The target was the bacterial large ribosomal subunit protein uL6.

Target sequence: MSRIGKKPVVIPSGVTVEKKENLLTVKGPKGQLQFDINENVDVAIEEKEVVVTRRDEKKFSKSIHGTTRAIINNLVVGVSEGFTKELVLHGVGYKMEVSGKYLILSLGYSHPIYFYIPEGITMEPTQPISNTSSLKITGIDKVLIGMVASKIRSMRKPEPYKGKGFRYKDEHIIRKAGKAAKK

Starting minibinder sequence: MIEEKARRFLESLRNDGGLYERMEREAEEEVRELREKYGNSRIAKYLAIVLAQLASDKMLEKGVPEEDRNDIIEILEKIFLREFEERRRQ

Here is the predicted structure of the unmutated complex.
Amino acid sequence: MSRIGKKPVVIPSGVTVEKKENLLTVKGPKGQLQFDINENVDVAIEEKEVVVTRRDEKKFSKSIHGTTRAIINNLVVGVSEGFTKELVLHGVGYKMEVSGKYLILSLGYSHPIYFYIPEGITMEPTQPISNTSSLKITGIDKVLIGMVASKIRSMRKPEPYKGKGFRYKDEHIIRKAGKAAKK
Amino acid sequence: MIEEKARRFLESLRNDGGLYERMEREAEEEVRELREKYGNSRIAKYLAIVLAQLASDKMLEKGVPEEDRNDIIEILEKIFLREFEERRRQ
């Protein structure tokens, strides 16, 4: 029975990891995050690493083991380095600006969209250049960044023909013209 | 008073024939995969954020002045978070 099938999570300098019962608290230079550990995994905190072990070899325990390790790694990276996700917006007349707690989006609809920027998220839009602008979304909570980025992208999904709309910066847009879709 | 404006706006959502119930269902659907990954921990915060965004989408329709929107949404997020945390303890 292999309880340690994947590498431990390394604790970088400046990050502390504490566990009280099933509550894991991860603190670093950029803030702190917490996570409730599933009962089917055990988490051991060692000097420079966090070791996640599963209770048995059942399929559910193997699944939650991998998920738990990935989550803890993201907590550690979030409080130490932070996360950034970038969207690219293409389209004539499309633009974005931050006003107070809102990202205001002009996306070709009859009125602009006011998107509430949650606590813990910073958004930095650029001015359009050649009908293209970008949005940098920054924070320590990778889950929240993903939720927010996905929601914003959904407001004007990329068109397959002209590429108009939002895309993730490294997203490949499927096009009818061949190999360009691979980049 | 801005707190009174926020409560009136929230009441307008809750009294609009099924609207608020549909908003809550939409928020729950949006966080469904997160609940599967994280269990019930941290879900109250994500639900409060999504519900606040859905409420914000209704501010123009409900006649909320632009200058009040920042303060009202901040108050609503706190209200939603408190309510979802109370449900989690039950």

All structures and binding outcomes here were predicted by computer, not measured.

Round 1 made the edit Arg42Asn in the binder's loop between helices 2 and 3, where arginine had formed a salt bridge with target Asp141 and a hydrogen bond to the target's Gln34 backbone. Computed binding went up, and the edit was kept. Asn42 lay against target Phe35 and Asp36 and hydrogen-bonded to the Asp36 backbone, suggesting that a short amide suited this strand.

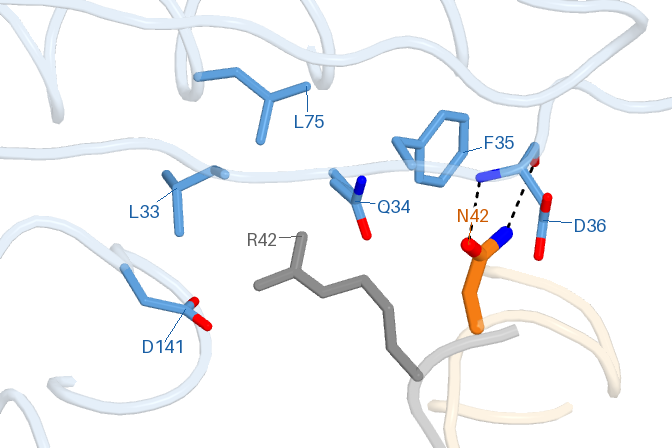
Arg42Asn, with the old side chain in gray, the new one in orange and target residues, including Gln34, Phe35, Asp36 and Asp141, in blue. Dashes in these pictures mark polar contacts in a single prediction; a bond that most other predictions lack is treated as absent in the text.

Round 2 tried Asn42Ile, replacing the amide that had just met target Phe35 and Asp36. It came out behind the best design so far in the prediction, so asparagine stayed. Isoleucine touched only Phe35, and its inability to form a side-chain hydrogen bond may have been the cost.

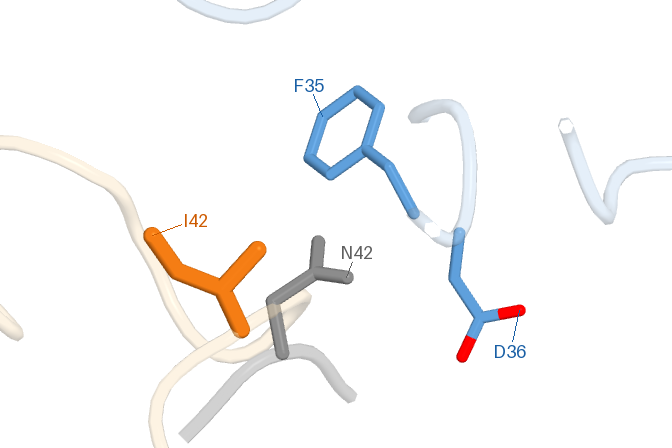
Asn42Ile beside target Phe35 and Asp36.

In round 3, Ser41Ile changed the neighboring loop residue, which had rested against target Asp36. Predicted binding was about the same, and the edit was dropped. Ile41 only grazed target Phe35 and Ile71. Binder Asn42 lost its strand contacts, while binder Val50 and Ser56 gained packing against target Met147 and Tyr102, respectively. These gains and losses may have canceled.

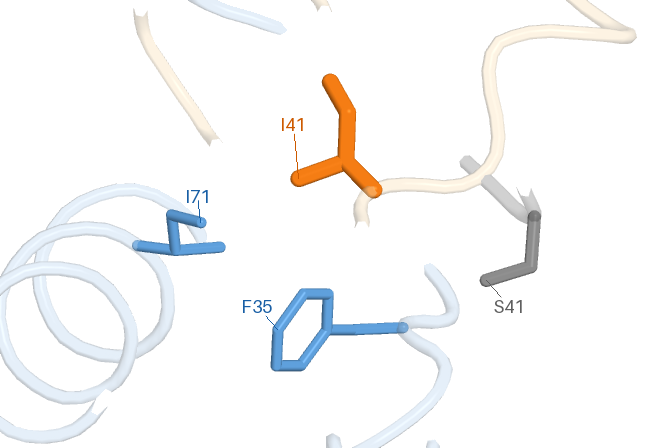
Ser41Ile near target Phe35 and Ile71, with the old binder overlaid on the new pose.

Round 4 combined Asn42Ser with Gln53Met in helix 3. Asn42 had engaged target Phe35 and Asp36, while Gln53 had touched target Phe115 and Tyr116 and hydrogen-bonded to the latter's backbone. Computed binding fell sharply, and both edits were discarded. Ser42 kept the backbone hydrogen bond but lost the packing. Met53 left Tyr116 and touched target Phe115, Pro118 and Val148, and binder Tyr46 lost contact with target Leu144. Either edit, or both, could have been responsible.

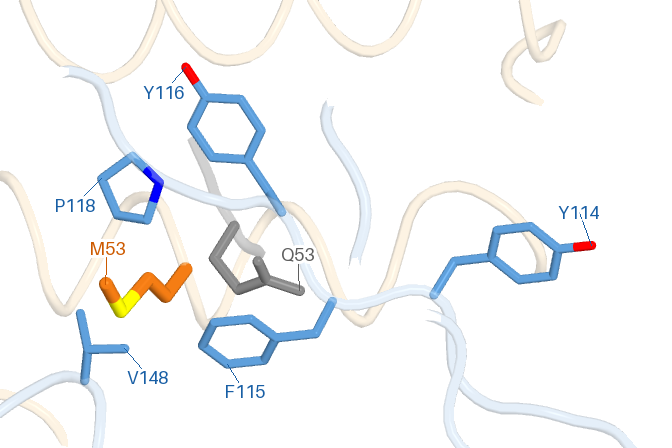
Gln53Met among target Phe115, Tyr116, Pro118 and Val148.

Round 5 made Ser41Arg, again replacing the loop serine beside target Asp36. The prediction was essentially level, and serine remained. Arginine added a salt bridge to Asp36 and a hydrogen bond to the target's Ile37 backbone. The cost of ordering a long, well-hydrated side chain may have offset both.

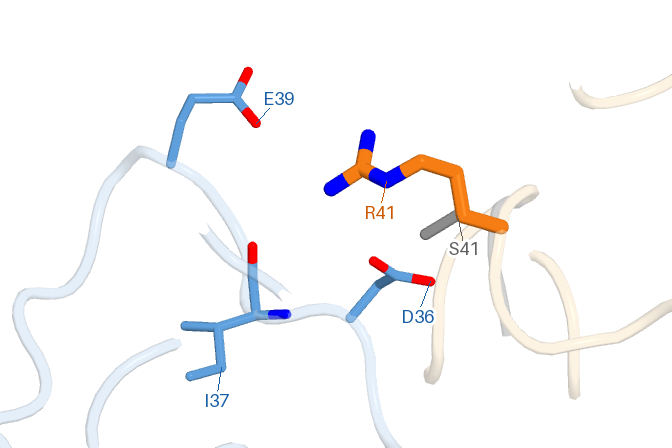
Ser41Arg with target Asp36, Ile37 and Glu39.

Round 6 reversed a charge in helix 2 with Glu30Lys, where glutamate had paired with target Lys151. The edit was predicted to impair binding and was rejected. Lys30 found no stable partner, probably because attraction had become repulsion. The binder's loop contacts also shifted, with Ser41 taking over from Asn42 at target Phe35 and Asp36.

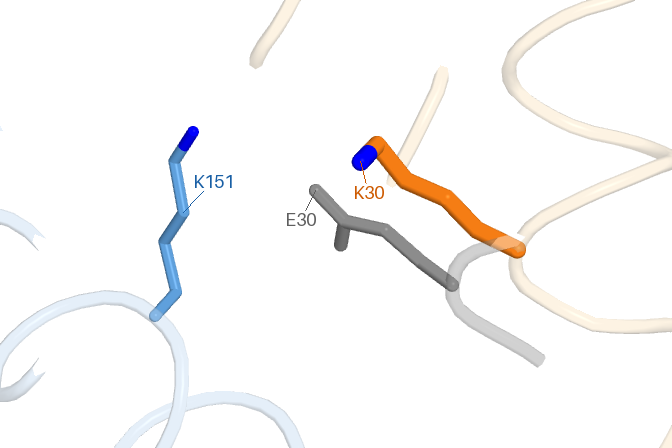
Glu30Lys and target Lys151.

In round 7, Arg88Lys altered a helix 4 residue that had formed a salt bridge with target Asp36. Computed binding hardly moved, and arginine was retained. Lysine made the same bridge, so either positive side chain appeared to serve.

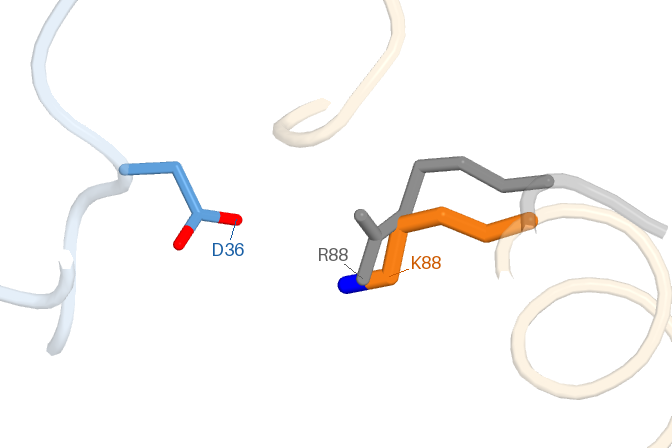
Arg88Lys and target Asp36.

Round 8 tried Lys45Arg in helix 3, where lysine had paired with target Asp141. The variant roughly tied with the best design so far in the prediction and was not adopted. Arginine preserved the salt bridge and added a hydrogen bond to the target's Glu119 backbone, which apparently offered little beyond the existing charge pair.

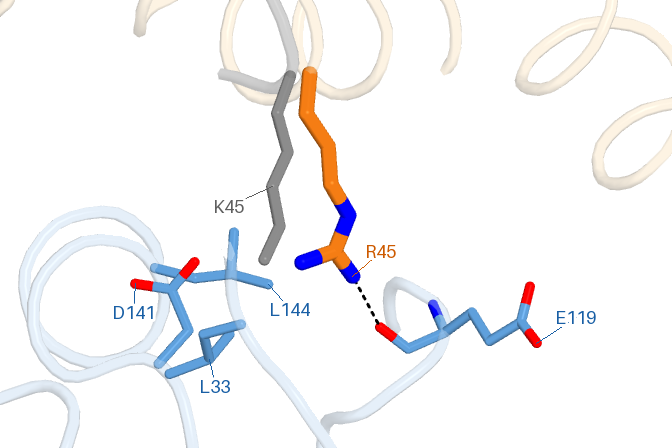
Lys45Arg near target Glu119, Asp141 and Leu144.

Round 9 introduced Arg69Tyr in helix 4, where arginine had only brushed target Tyr102. Predicted binding held steady, and the edit was set aside. Tyrosine settled against target Tyr102 and Tyr114, and binder Glu66 gained a hydrogen bond to Tyr114. The contacts did not explain the lack of benefit.

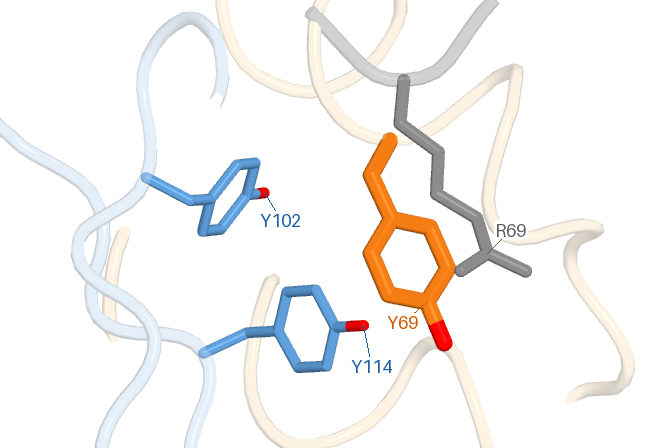
Arg69Tyr beside target Tyr102 and Tyr114.

Round 10 paired Asn42Val, at the loop contact with target Phe35 and Asp36, with Ile49Gln in helix 3, where isoleucine had lain against target Pro118 and Leu144. The pair came out far behind in the prediction and was discarded. Val42 kept only Phe35, as isoleucine had at that position. Gln49 still touched Pro118 and Leu144, but brought a polar amide to a nonpolar patch. Both changes plausibly hurt, though their effects could not be separated.

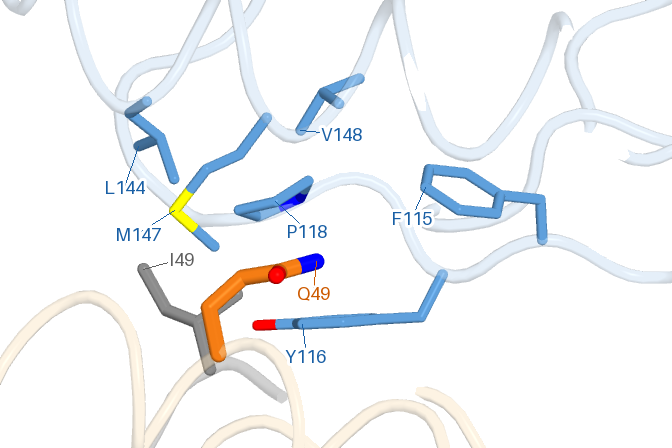
Ile49Gln among target Phe115, Pro118, Leu144 and Met147.

In round 11, Ala52Arg enlarged a helix 3 residue that had sat against target Tyr116. Computed binding went down, so alanine stayed. Arginine still touched Tyr116, but binder Gln53 lost its packing there, binder Tyr46 parted from target Leu144, and binder Glu30 lost its bridge to target Lys151. The extra bulk may have shifted how the binder sat.

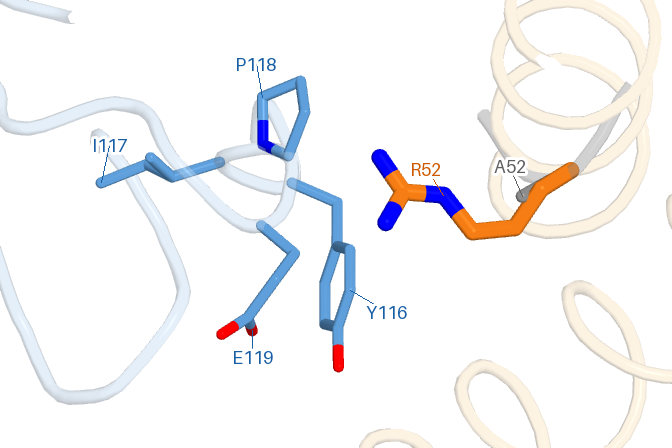
Ala52Arg with target Tyr116, Ile117, Pro118 and Glu119.

Round 12 made Ile73Glu in helix 4, another position that had touched target Tyr116. This was predicted to impair binding severely, and isoleucine was retained. Glutamate still reached the ring, but binder Gln53 lost its packing and hydrogen bond with Tyr116, and binder Ser56 lost its hydrogen bond to target Tyr102. A carboxylate was probably costly to bury against this aromatic surface.

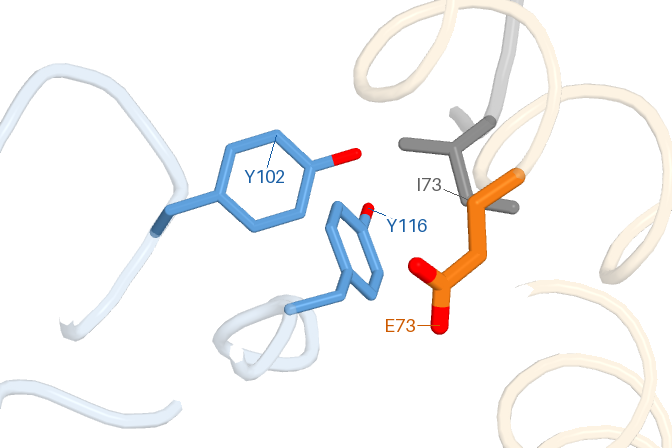
Ile73Glu beside target Tyr102 and Tyr116.

Round 13 combined Ile49Val in helix 3 with Asn70Ser in helix 4. Ile49 had contacted target Pro118 and Leu144, while Asn70 had touched the target's loop at Gly100 and Lys101 and hydrogen-bonded to the Lys101 backbone. The pair came out ahead in the prediction, and both edits were carried forward. Val49 kept both nonpolar partners, and Ser70 kept the Lys101 contacts without touching Gly100. Smaller side chains of similar chemistry may have fitted more easily, but neither edit was tested alone.

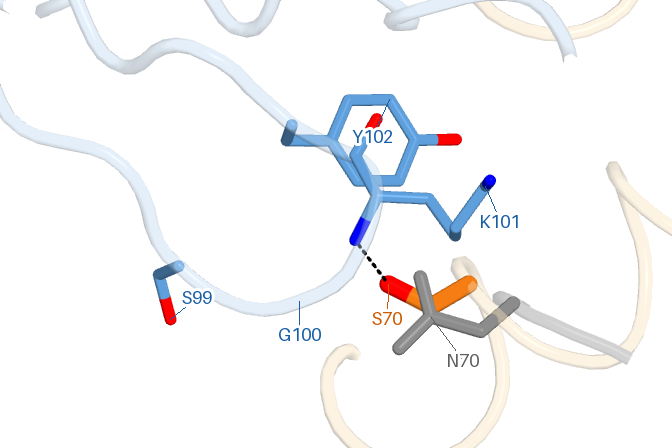
Asn70Ser with target Ser99, Gly100, Lys101 and Tyr102.

Round 14 made two helix 4 edits, Ser70Arg and Arg88Asn. Serine had hydrogen-bonded to the target's Lys101 backbone, and arginine had paired with target Asp36. Computed binding dropped below that of the best design so far, and neither edit was kept. Arg70 touched Lys101 without the hydrogen bond, and Asn88 made no lasting contact. Binder Glu30 also lost its salt bridge, and binder Ala52 and Glu77 lost their packing against target Tyr116. The missing polar contacts probably contributed, although each edit's share was unclear.

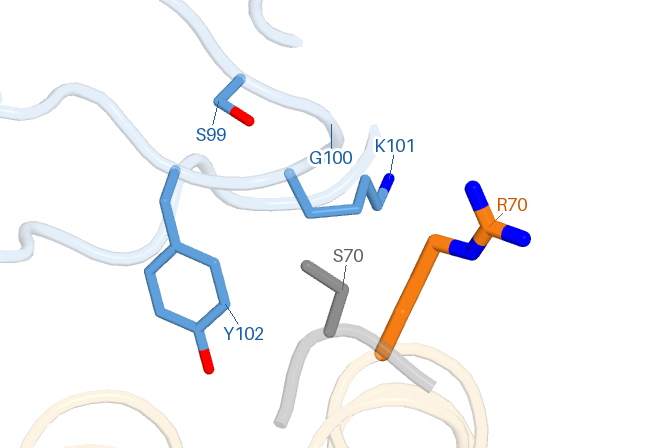
Ser70Arg near target Gly100, Lys101 and Tyr102.

Round 15 tried Glu66Asn in helix 4, where glutamate had hydrogen-bonded to target Tyr114. Predicted binding was about unchanged, and glutamate stayed. Asn66 had no consistent target contact, suggesting that this hydrogen bond had contributed little.

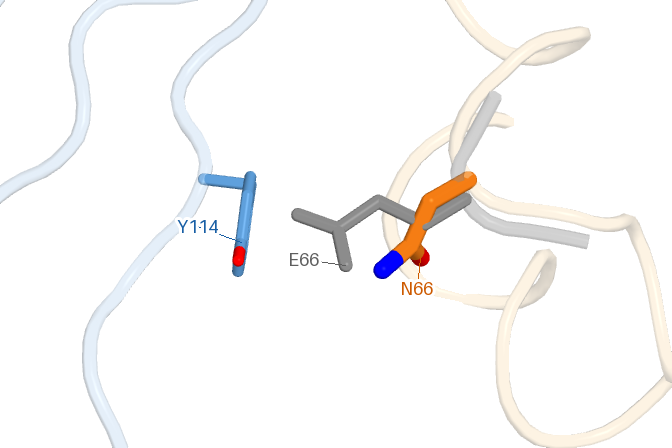
Glu66Asn and target Tyr114.

The best design overall carried Arg42Asn, Ile49Val and Asn70Ser. It came out far ahead of the start in the prediction, with a confidently modelled interface.

Final sequence: MIEEKARRFLESLRNDGGLYERMEREAEEEVRELREKYGNSNIAKYLAVVLAQLASDKMLEKGVPEEDRSDIIEILEKIFLREFEERRRQ

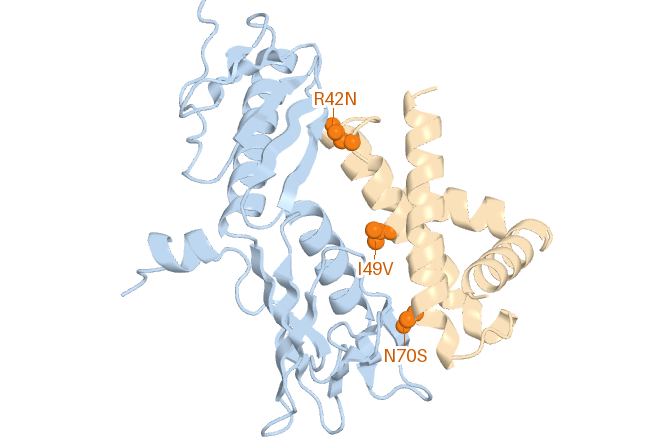
The final complex, with the target in pale blue, the binder in pale orange and the side chains from Arg42Asn, Ile49Val and Asn70Ser as orange spheres.

Against this target, the predictions favored compact, nonpolar side chains on the hydrophobic surfaces: binder Ala52 and Ile73 against target Tyr116, and binder Val49 against target Pro118 and Leu144. Binder Gln53, edited only in a pair, sat against target Phe115 and Tyr116. Binder Leu34, Tyr38 and Tyr46 covered the patch around target Val143 and Met147, but were never varied.

Along the target's backbone, the predictions favored short hydrogen-bonding residues: binder Asn42 at target Asp36 and, in combination with Val49, binder Ser70 at target Lys101. They also favored keeping an acid at binder position 30, opposite target Lys151, and accepted either lysine or arginine at binder positions 45 and 88, opposite target Asp141 and Asp36. Extra contacts at binder positions 41, 45 and 69 brought no computed gain. The changes to avoid, by these predictions, were a branched nonpolar residue at binder position 42, a positive charge at 30, a bulky charged residue at 52 and especially a negative charge at 73.